# Fitting a helical minibinder to a bacterial MG10 domain protein

A surface of strands and loops poses a problem of shape and chemistry together. Its aromatic and aliphatic side chains need covering, while the hydroxyls, charges and backbone groups among them must give up water only in exchange for suitable partners. Here that surface belongs to a bacterial alpha-2-macroglobulin MG10 domain-containing protein from Hymenobacter, and the binder is a 69-residue helical miniprotein. The structures and changes in binding described here are all predictions, not measurements.

Target, possibly one domain of the full protein: MQLQRQLFRERRTAAGPVLEPLTPAKPLRVGEVLVVRLTLRTDRTLEYVHLKDQRAAGLELISQVSGYRYQGGLGYYESPRDAATNFFMGELPKGTHVFEYRLRAAQSGDFSGGLSQIQCLYASEFTSHSAGQRLQIGSN

Starting binder: DYEAEVRELLRALEELVESDDEGERDMAKFLIAKIRELVERGDEERLRRVLKFARAFISVVEEARRERQ

Backbone model:
């Protein structure tokens, strides 16, 4: 079982929104939109899956509402909270699953990126991201 | 004492069966069925894990409902 988190700046262009990887030379800036992409790969069907993605303290929710989502053949309950976004699934099929959500950079600073944690009925809690991941947010 | 916790969580889940949100209804039905199955089988380890999941789910649903008030 493998859980990966990727962070992108969302930029608007004449052709629509574009996701741009963050680099040390071009850090996220206050006011910009961050897209969080969680990629979960499992070699077996999992049951009663709770995925919790903690966010850096300088990020805030963009008006997201809790509720049922259906994407890519997968139904889940998404619940964005002040410090974390939660995903609940009764069943997660074998394969690769992608969850994306948006945040806004609200404060400049150097922050811990937080943990992504997953747990399910038949396995111990699994933590994919290390505490060593940092997020730099520049002033605008 | 998981017997008291089971009763409390089943009561909360039964209220969610009538929710306006399809995901809340479906998850509540799913959890009720699994909890009852595990209690009948006496599978305490799996029951504890499902109760943990159910507690977390109910907590976020109740919090979201308070924000809509």
């Amino acid at each position: 079982m493998q859980l990966q988190r990727q962070l992108f700046r969302e930029r608007r262009t004449a052709a629509g929104p574009v996701l741009e990887p963050l680099t040390p030379a071009k850090p996220l800036r206050v006011g910009e939109v961050l897209v969080v992409r969680l990629t979960l790969r499992t070699d077996r069907t999992l049951e009663y899956v709770h995925l919790k993605d903690q966010r850096a303290a300088g990020l805030e929710l963009i008006s997201q509402v809790s509720g049922y989502r259906y994407q890519g053949g997968l139904g889940y309950y998404e619940s964005p909270r002040d410090a974390a976004t939660n995903f609940f699934m009764g069943e997660l099929p074998k394969g690769t699953h992608v969850f994306e959500y948006r945040l806004r950079a609200a404060q400049s600073g150097d922050f811990s990126g937080g943990l992504s944690q997953i747990q399910c009925l038949y396995a111990s809690e699994f933590t994919s991201h290390s505490a060593g991941q940092r997020l730099q947010i520049g002033s605008n | 004492d998981y017997e008291a916790e089971v009763r409390e969580l089943l009561r909360a889940l039964e209220e969610l069966v009538e929710s306006d949100d399809e995901g809340e209804r479906d998850m509540a039905k799913f959890l009720i069925a699994k909890i009852r199955e595990l209690v009948e089988r006496g599978d305490e380890e799996r029951l504890r894990r499902v109760l943990k999941f159910a507690r977390a789910f109910i907590s976020v649903v109740e919090e979201a409902r308070r924000e809509r008030q």

The binder presents its second and third helices to the target. On the target, H50, Y68, Y77, R81, F88 and M89 lie in strands, while E47, Y48, D82, G90, L121 and Y122 lie in loops. Each trial makes one mutation in the binder and is compared with the parent sequence, the best design up to that point.

## Trial 1: E67F

E67, near the end of the binder's third helix, forms a salt bridge with the target's R81. With phenylalanine in its place, predicted affinity falls sharply, and no reliable bound arrangement emerges. An aromatic ring can stack against arginine but cannot balance its charge, so the lost ion pair is a likely cause. The parent sequence stays.

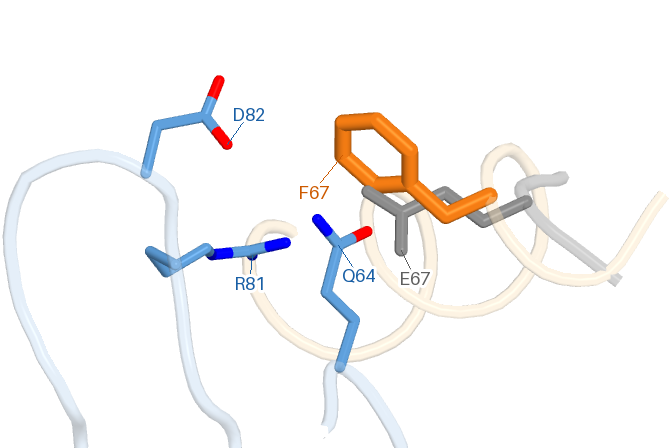
E67F beside the target's Q64, R81 and D82, with the old side chain gray, the new one orange and target residues blue. Only one of the repeated predictions is pictured each time, with dashes for its possible hydrogen bonds; the text goes by what most predictions agree on, which may be fewer bonds.

## Trial 2: F57L

F57, in the third helix, rests against the target's Y77 and F88. Leucine here is predicted to impair binding and is not kept. It still reaches both rings, so the list of partners does not explain the loss. Plausibly, a smaller aliphatic group covers them less well than a broad aromatic face.

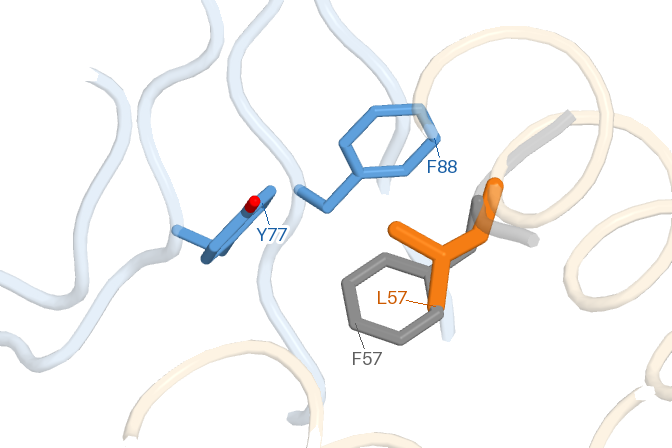
F57L with the target's Y77 and F88.

## Trial 3: R49I

R49, also in the third helix, lies along the target's L121 and hydrogen bonds to its backbone. The isoleucine variant is predicted to bind worse and is set aside. Its placement on the target is uncertain, so any explanation is tentative. Isoleucine is short and branched, with no side-chain group able to hydrogen bond to the loop.

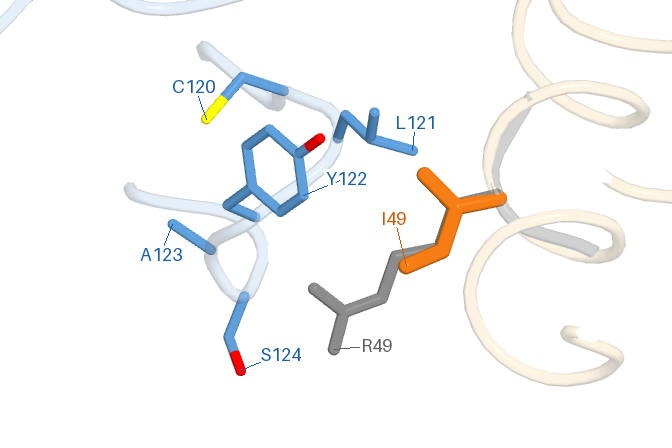
R49I, with the variant laid onto the earlier design's pose, near target residues C120 to S124.

## Trial 4: F30Y

F30, in the second helix, contacts the target's Y48. Adding a hydroxyl to its ring is expected to reduce affinity, leaving the parent sequence in place. The binder shifts, and Y30 meets the target's G90 instead. The binder's L31 and K34 also lose Y48, and its R46 loses Y122. The cost probably comes from this wider loosening around the target's loops.

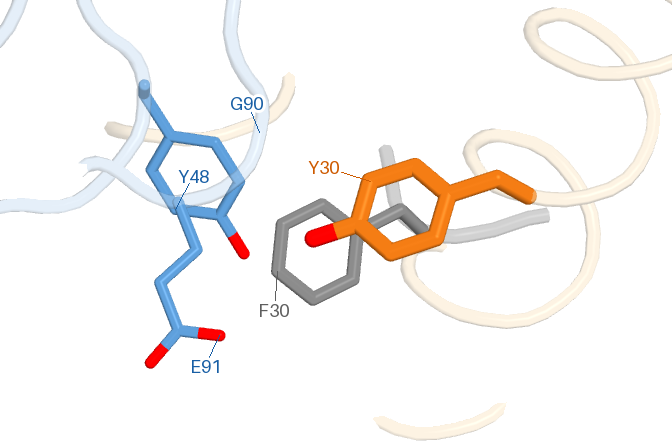
F30Y with the target's Y48, G90 and E91.

## Trial 5: R49E

This mutation reverses the charge of R49, which contacts the target's L121 through both side chain and backbone. Predicted affinity falls, and arginine stays. E49 still touches L121, but the backbone hydrogen bond is gone, as is the bond from the binder's K52 to the target's Q119. A carboxylate cannot donate hydrogen bonds as arginine does, which may make it a poorer partner for this loop.

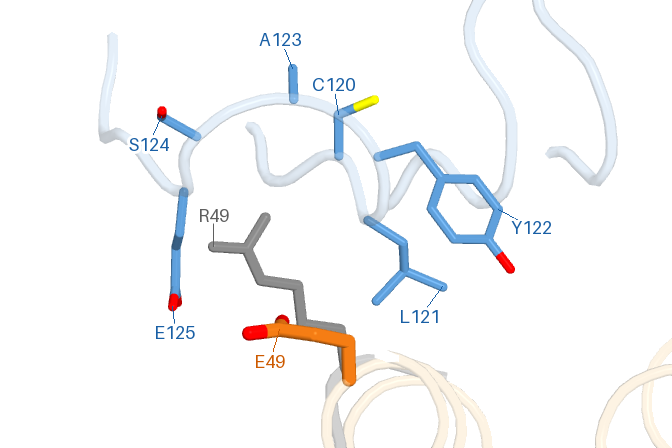
R49E beside target residues C120 to E125.

## Trial 6: A56L

A56, in the third helix, sets its methyl group against the target's F88. Enlarging it to leucine is expected to hurt, and the mutation is dropped. The model finds no dependable way to seat this variant. Leucine suits an aromatic neighbor chemically, so the likelier difficulty is a lack of room where the helix approaches the strand.

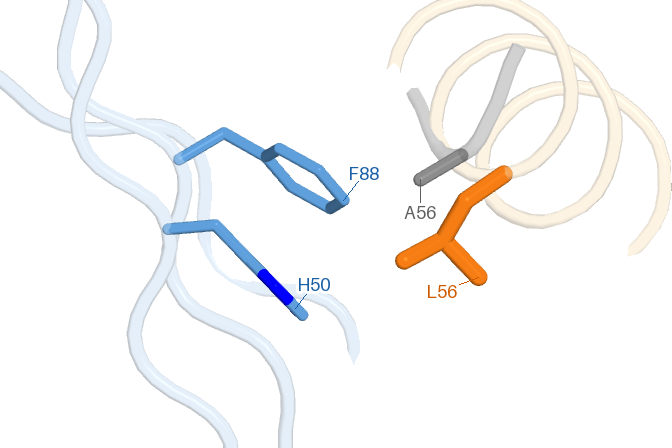
A56L with the target's H50 and F88.

## Trial 7: L38H

L38, in the second helix, has no consistent contact with the target. Histidine here is predicted to improve binding, and the variant becomes the parent sequence. H38 hydrogen bonds to the target's Y48, which leucine's side chain cannot do. Elsewhere, the binder's R46 gains a salt bridge with the target's E47 and its A64 meets R81, while its E24 loses Y77 and its L31 loses Y48. The gain may reflect both the new bond and this rearrangement.

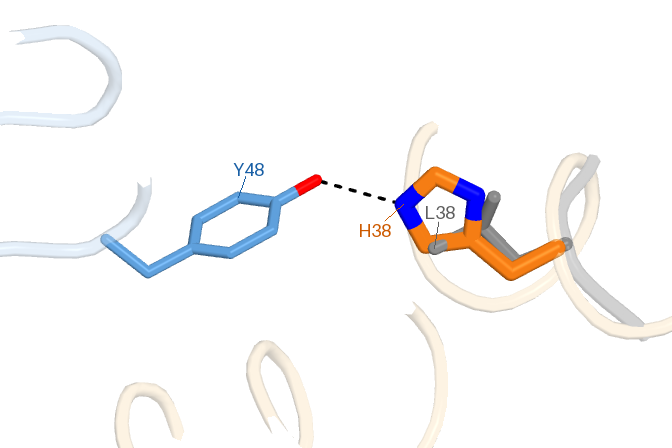
L38H beside the target's Y48, with the old binder laid onto the new pose.

## Trial 8: F57I

In the parent sequence, now carrying H38, F57 still spans the target's Y77 and F88. Isoleucine is expected to reduce affinity greatly, so phenylalanine remains. I57 touches only F88. The binder's F53 picks up the target's G90 and L121, but its F30 loses Y48 and G90, and its H38 loses the bond to Y48. Taken with F57L, this suggests that an aromatic ring here helps seat both helices.

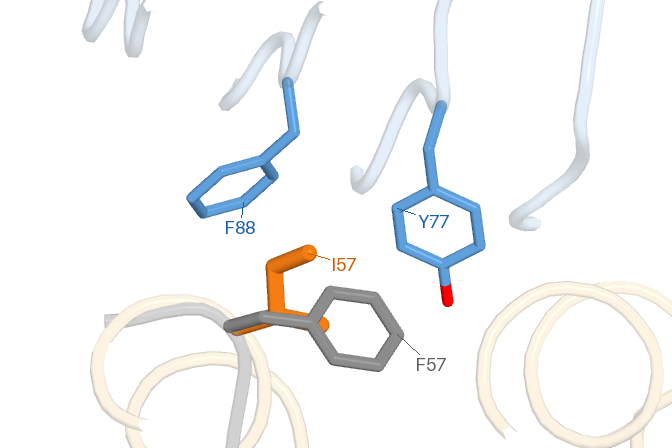
F57I with the target's Y77 and F88.

## Trial 9: R49Y

In this parent sequence, R49 forms a salt bridge with the target's E47 and leans against Y48 and Y122. Tyrosine leaves predicted affinity about the same and is not carried forward. Y49 lies against the target's C120 and L121. The binder's E45 also reaches L121 and its R46 hydrogen bonds to Y122, while its V60 loses N86. Positive charge thus seems dispensable at position 49, perhaps because a large ring offers compensating contact where isoleucine and glutamate do not.

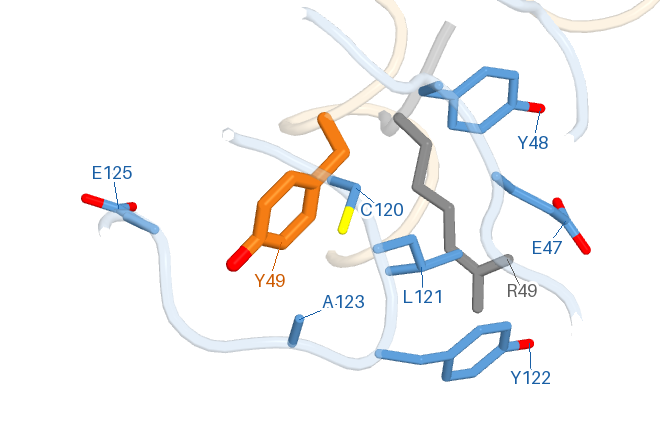
R49Y among the target's E47, Y48, C120, L121 and Y122.

## Trial 10: K34E

K34, in the second helix, only grazes the target's Y48. Switching to glutamate makes little difference to predicted binding, and lysine is retained. E34 both rests against Y48 and hydrogen bonds to it. A new hydrogen bond need not bring a net gain, and here the cost of stripping water from the carboxylate may cancel it.

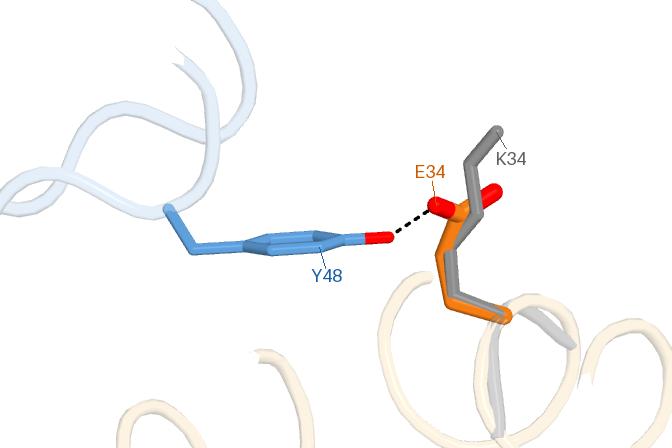
K34E with the target's Y48.

## Trial 11: E24D

E24, early in the second helix, now makes only marginal contact with the target's Y77. Shortening it to aspartate is predicted to impair binding, so the parent sequence stands. Yet D24 hydrogen bonds to Y77, and the binder's F53 gains contact with the target's G90. These contacts do not explain the loss, although aspartate's weaker preference for helices could contribute.

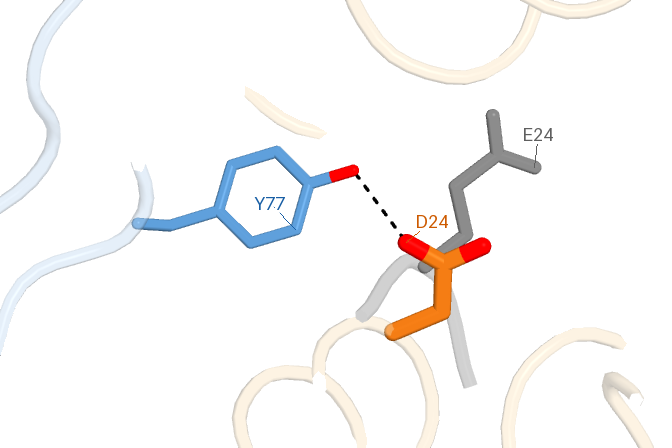
E24D with the target's Y77.

## Trial 12: F30Y

With H38 present, the binder's F30 contacts both Y48 and G90 of the target. Tyrosine in this setting is expected to enhance affinity, and it joins H38 in the parent sequence. Y30 lies against G90, with no new hydrogen bond to account for the gain. The same mutation was predicted to hurt in trial 4, and the two parent sequences differ only by L38H. One inference is that H38's hold on Y48 lets the interface accept tyrosine without the earlier shift.

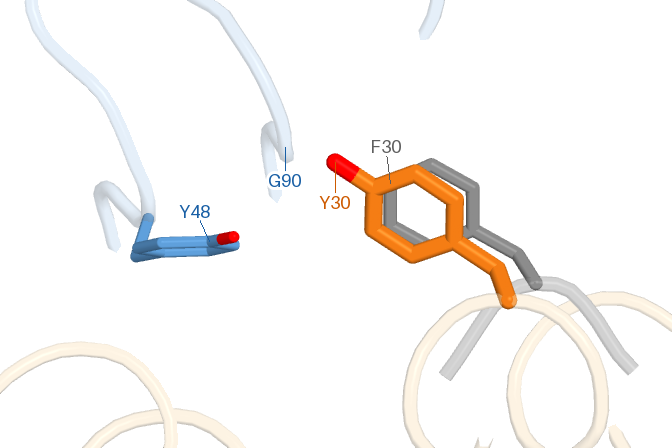
F30Y with the target's Y48 and G90.

## Trial 13: D26R

D26, in the second helix, makes no lasting contact with the target. On replacing it with arginine, predicted affinity rises, and R26 is carried forward with Y30 and H38. The longer side chain reaches the target's Y68. Arginine's hydrocarbon stem and flat, positive tip both suit an aromatic ring, so this extension of the interface is a plausible source of the gain.

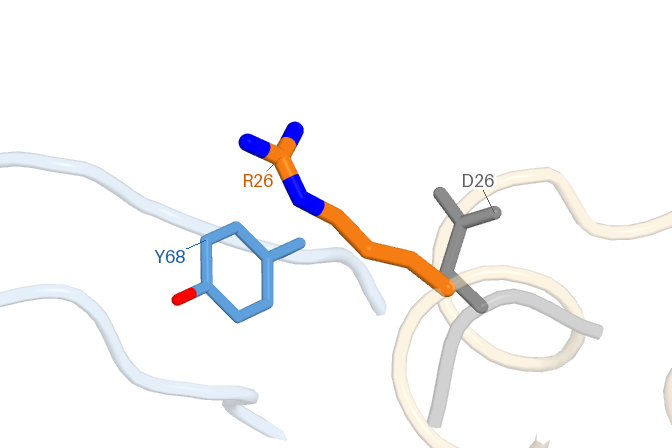
D26R with the target's Y68.

## Trial 14: E63V

E63, in the third helix, lies against the target's R81, its salt-bridge partner in the starting design. Valine is expected to hurt and is not adopted. V63 has no regular contact with the target. It probably lacks the reach to meet R81, and it also removes a negative charge from that arginine's neighborhood.

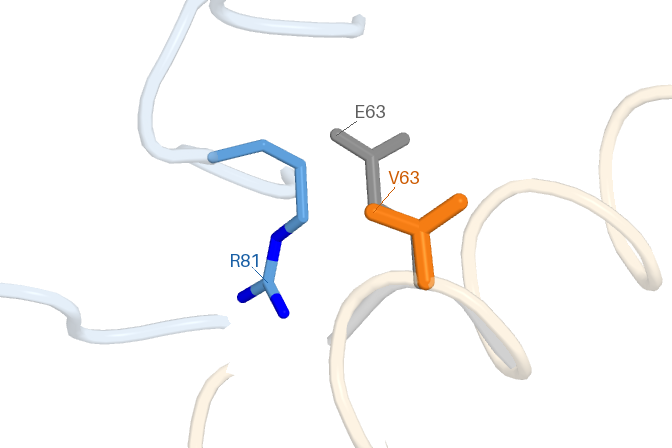
E63V with the target's R81.

## Trial 15: K34F

The binder's K34 now rests against the target's Y48. With phenylalanine there, the design is predicted to bind far worse, and lysine stays. No trustworthy complex emerges to show why. Since both lysine and glutamate are accommodated, the position may need a flexible, polar side chain, whereas a rigid ring could crowd Y48 between the binder's Y30 and H38.

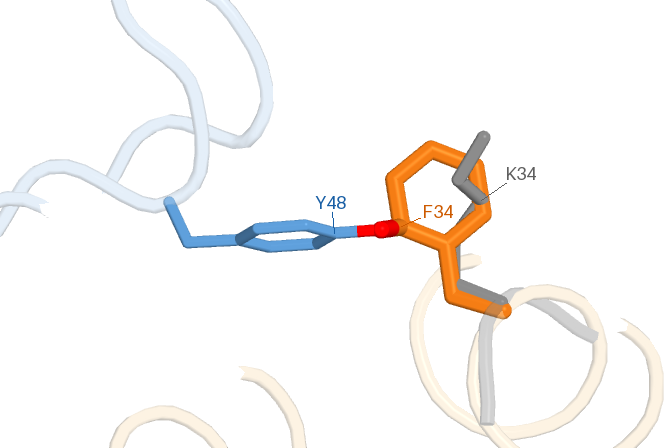
K34F with the target's Y48.

## Trial 16: R46L

R46, early in the third helix, forms a salt bridge with the target's E47. Predicted affinity is essentially unchanged with leucine, and the parent sequence keeps arginine. L46 still touches E47, though it cannot pair with the charge. The bridge apparently adds little beyond simple contact, as is common where water competes for both partners.

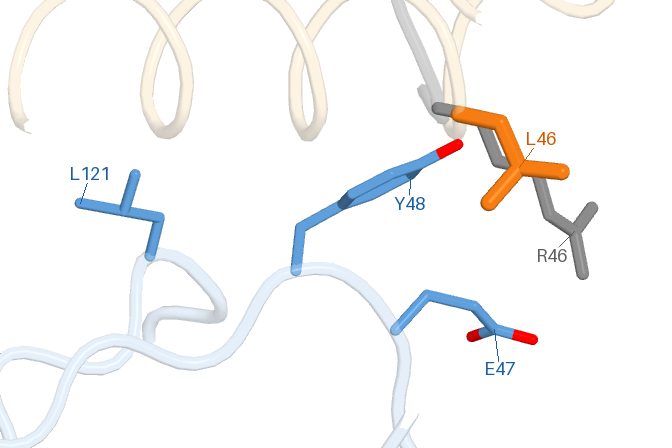
R46L with the target's E47, Y48 and L121.

## Trial 17: A56Y

The binder's A56 now just brushes the target's H50 and F88. Tyrosine lowers predicted affinity steeply and is discarded. Y56 contacts H50, F88 and L121, and the binder's E24, M27 and R49 gain contacts with Y77, F88 and Y48, respectively. However, its M27 loses Y68, and its Y30 and K34 both lose Y48. As with leucine, bulk is the likely problem: the ring finds neighbors but seems to lever the second helix out of position.

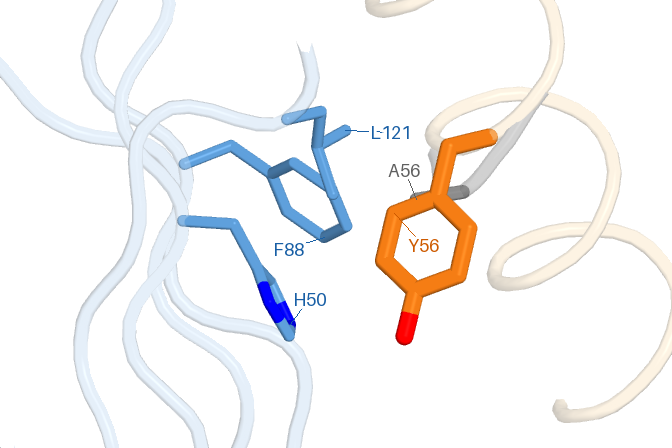
A56Y with the target's H50, F88 and L121.

## Trial 18: E63R

This mutation reverses the charge of the binder's E63, which lies against the target's R81. It is expected to reduce affinity, so glutamate remains. R63 settles on no target residue despite its length, possibly because R81 repels it. Together with E63V, this suggests that both reach and negative charge matter here.

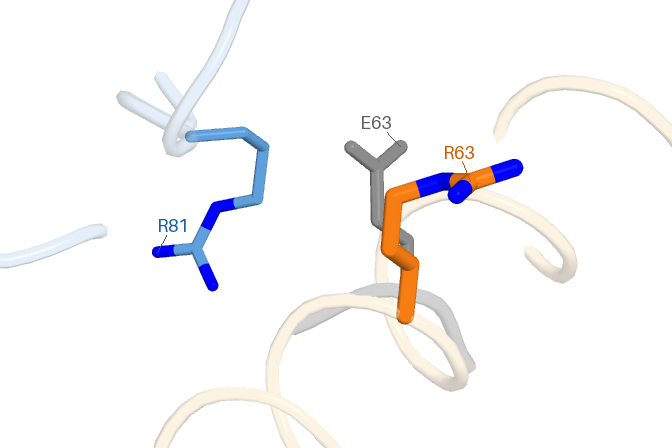
E63R with the target's R81.

## What this target wants from a binder

The best design carries D26R, F30Y and L38H. It is predicted to bind far better than the starting binder, and its interface is modelled with confidence.

Final binder: DYEAEVRELLRALEELVESDDEGERRMAKYLIAKIREHVERGDEERLRRVLKFARAFISVVEEARRERQ

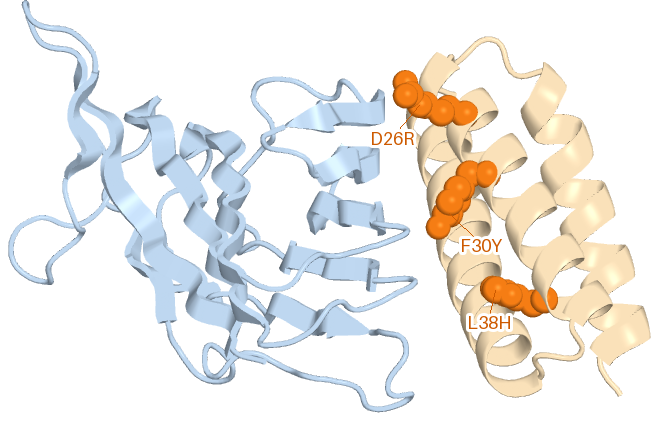
The whole final complex, with the target pale blue, the binder pale orange and the side chains that differ from the start as orange spheres.

The predictions favor an aromatic center on the third helix. The binder's F57 spans the target's Y77 and F88, and neither aliphatic substitute matches it. Its F53 covers Y48, V49, F88 and M89, and its V60 meets R81, N86 and F88, though neither position is varied here. Position 56 is best kept small.

On the second helix, the predictions favor surrounding the target's Y48 with a hydrogen-bonding histidine at 38, a flexible polar residue at 34 and a tyrosine at 30. In the final model that tyrosine touches both Y48 and G90, but its advantage appears only with H38 present. Arginine at 26 extends the interface to the target's Y68, alongside the binder's M27.

Near the target's R81, the favored residues are glutamates at 63 and 67, the latter forming a salt bridge and also hydrogen bonding to the backbone of D82. Charge seems less important at the other end of that helix, where 46 accepts arginine or leucine and 49 accepts arginine or tyrosine.

The predictions argue against bulk at 56, leucine or isoleucine at 57, phenylalanine at 34, isoleucine or glutamate at 49, aspartate at 24, and loss of either acid near R81. Throughout, a new contact is worth judging by what happens to the rest of the interface.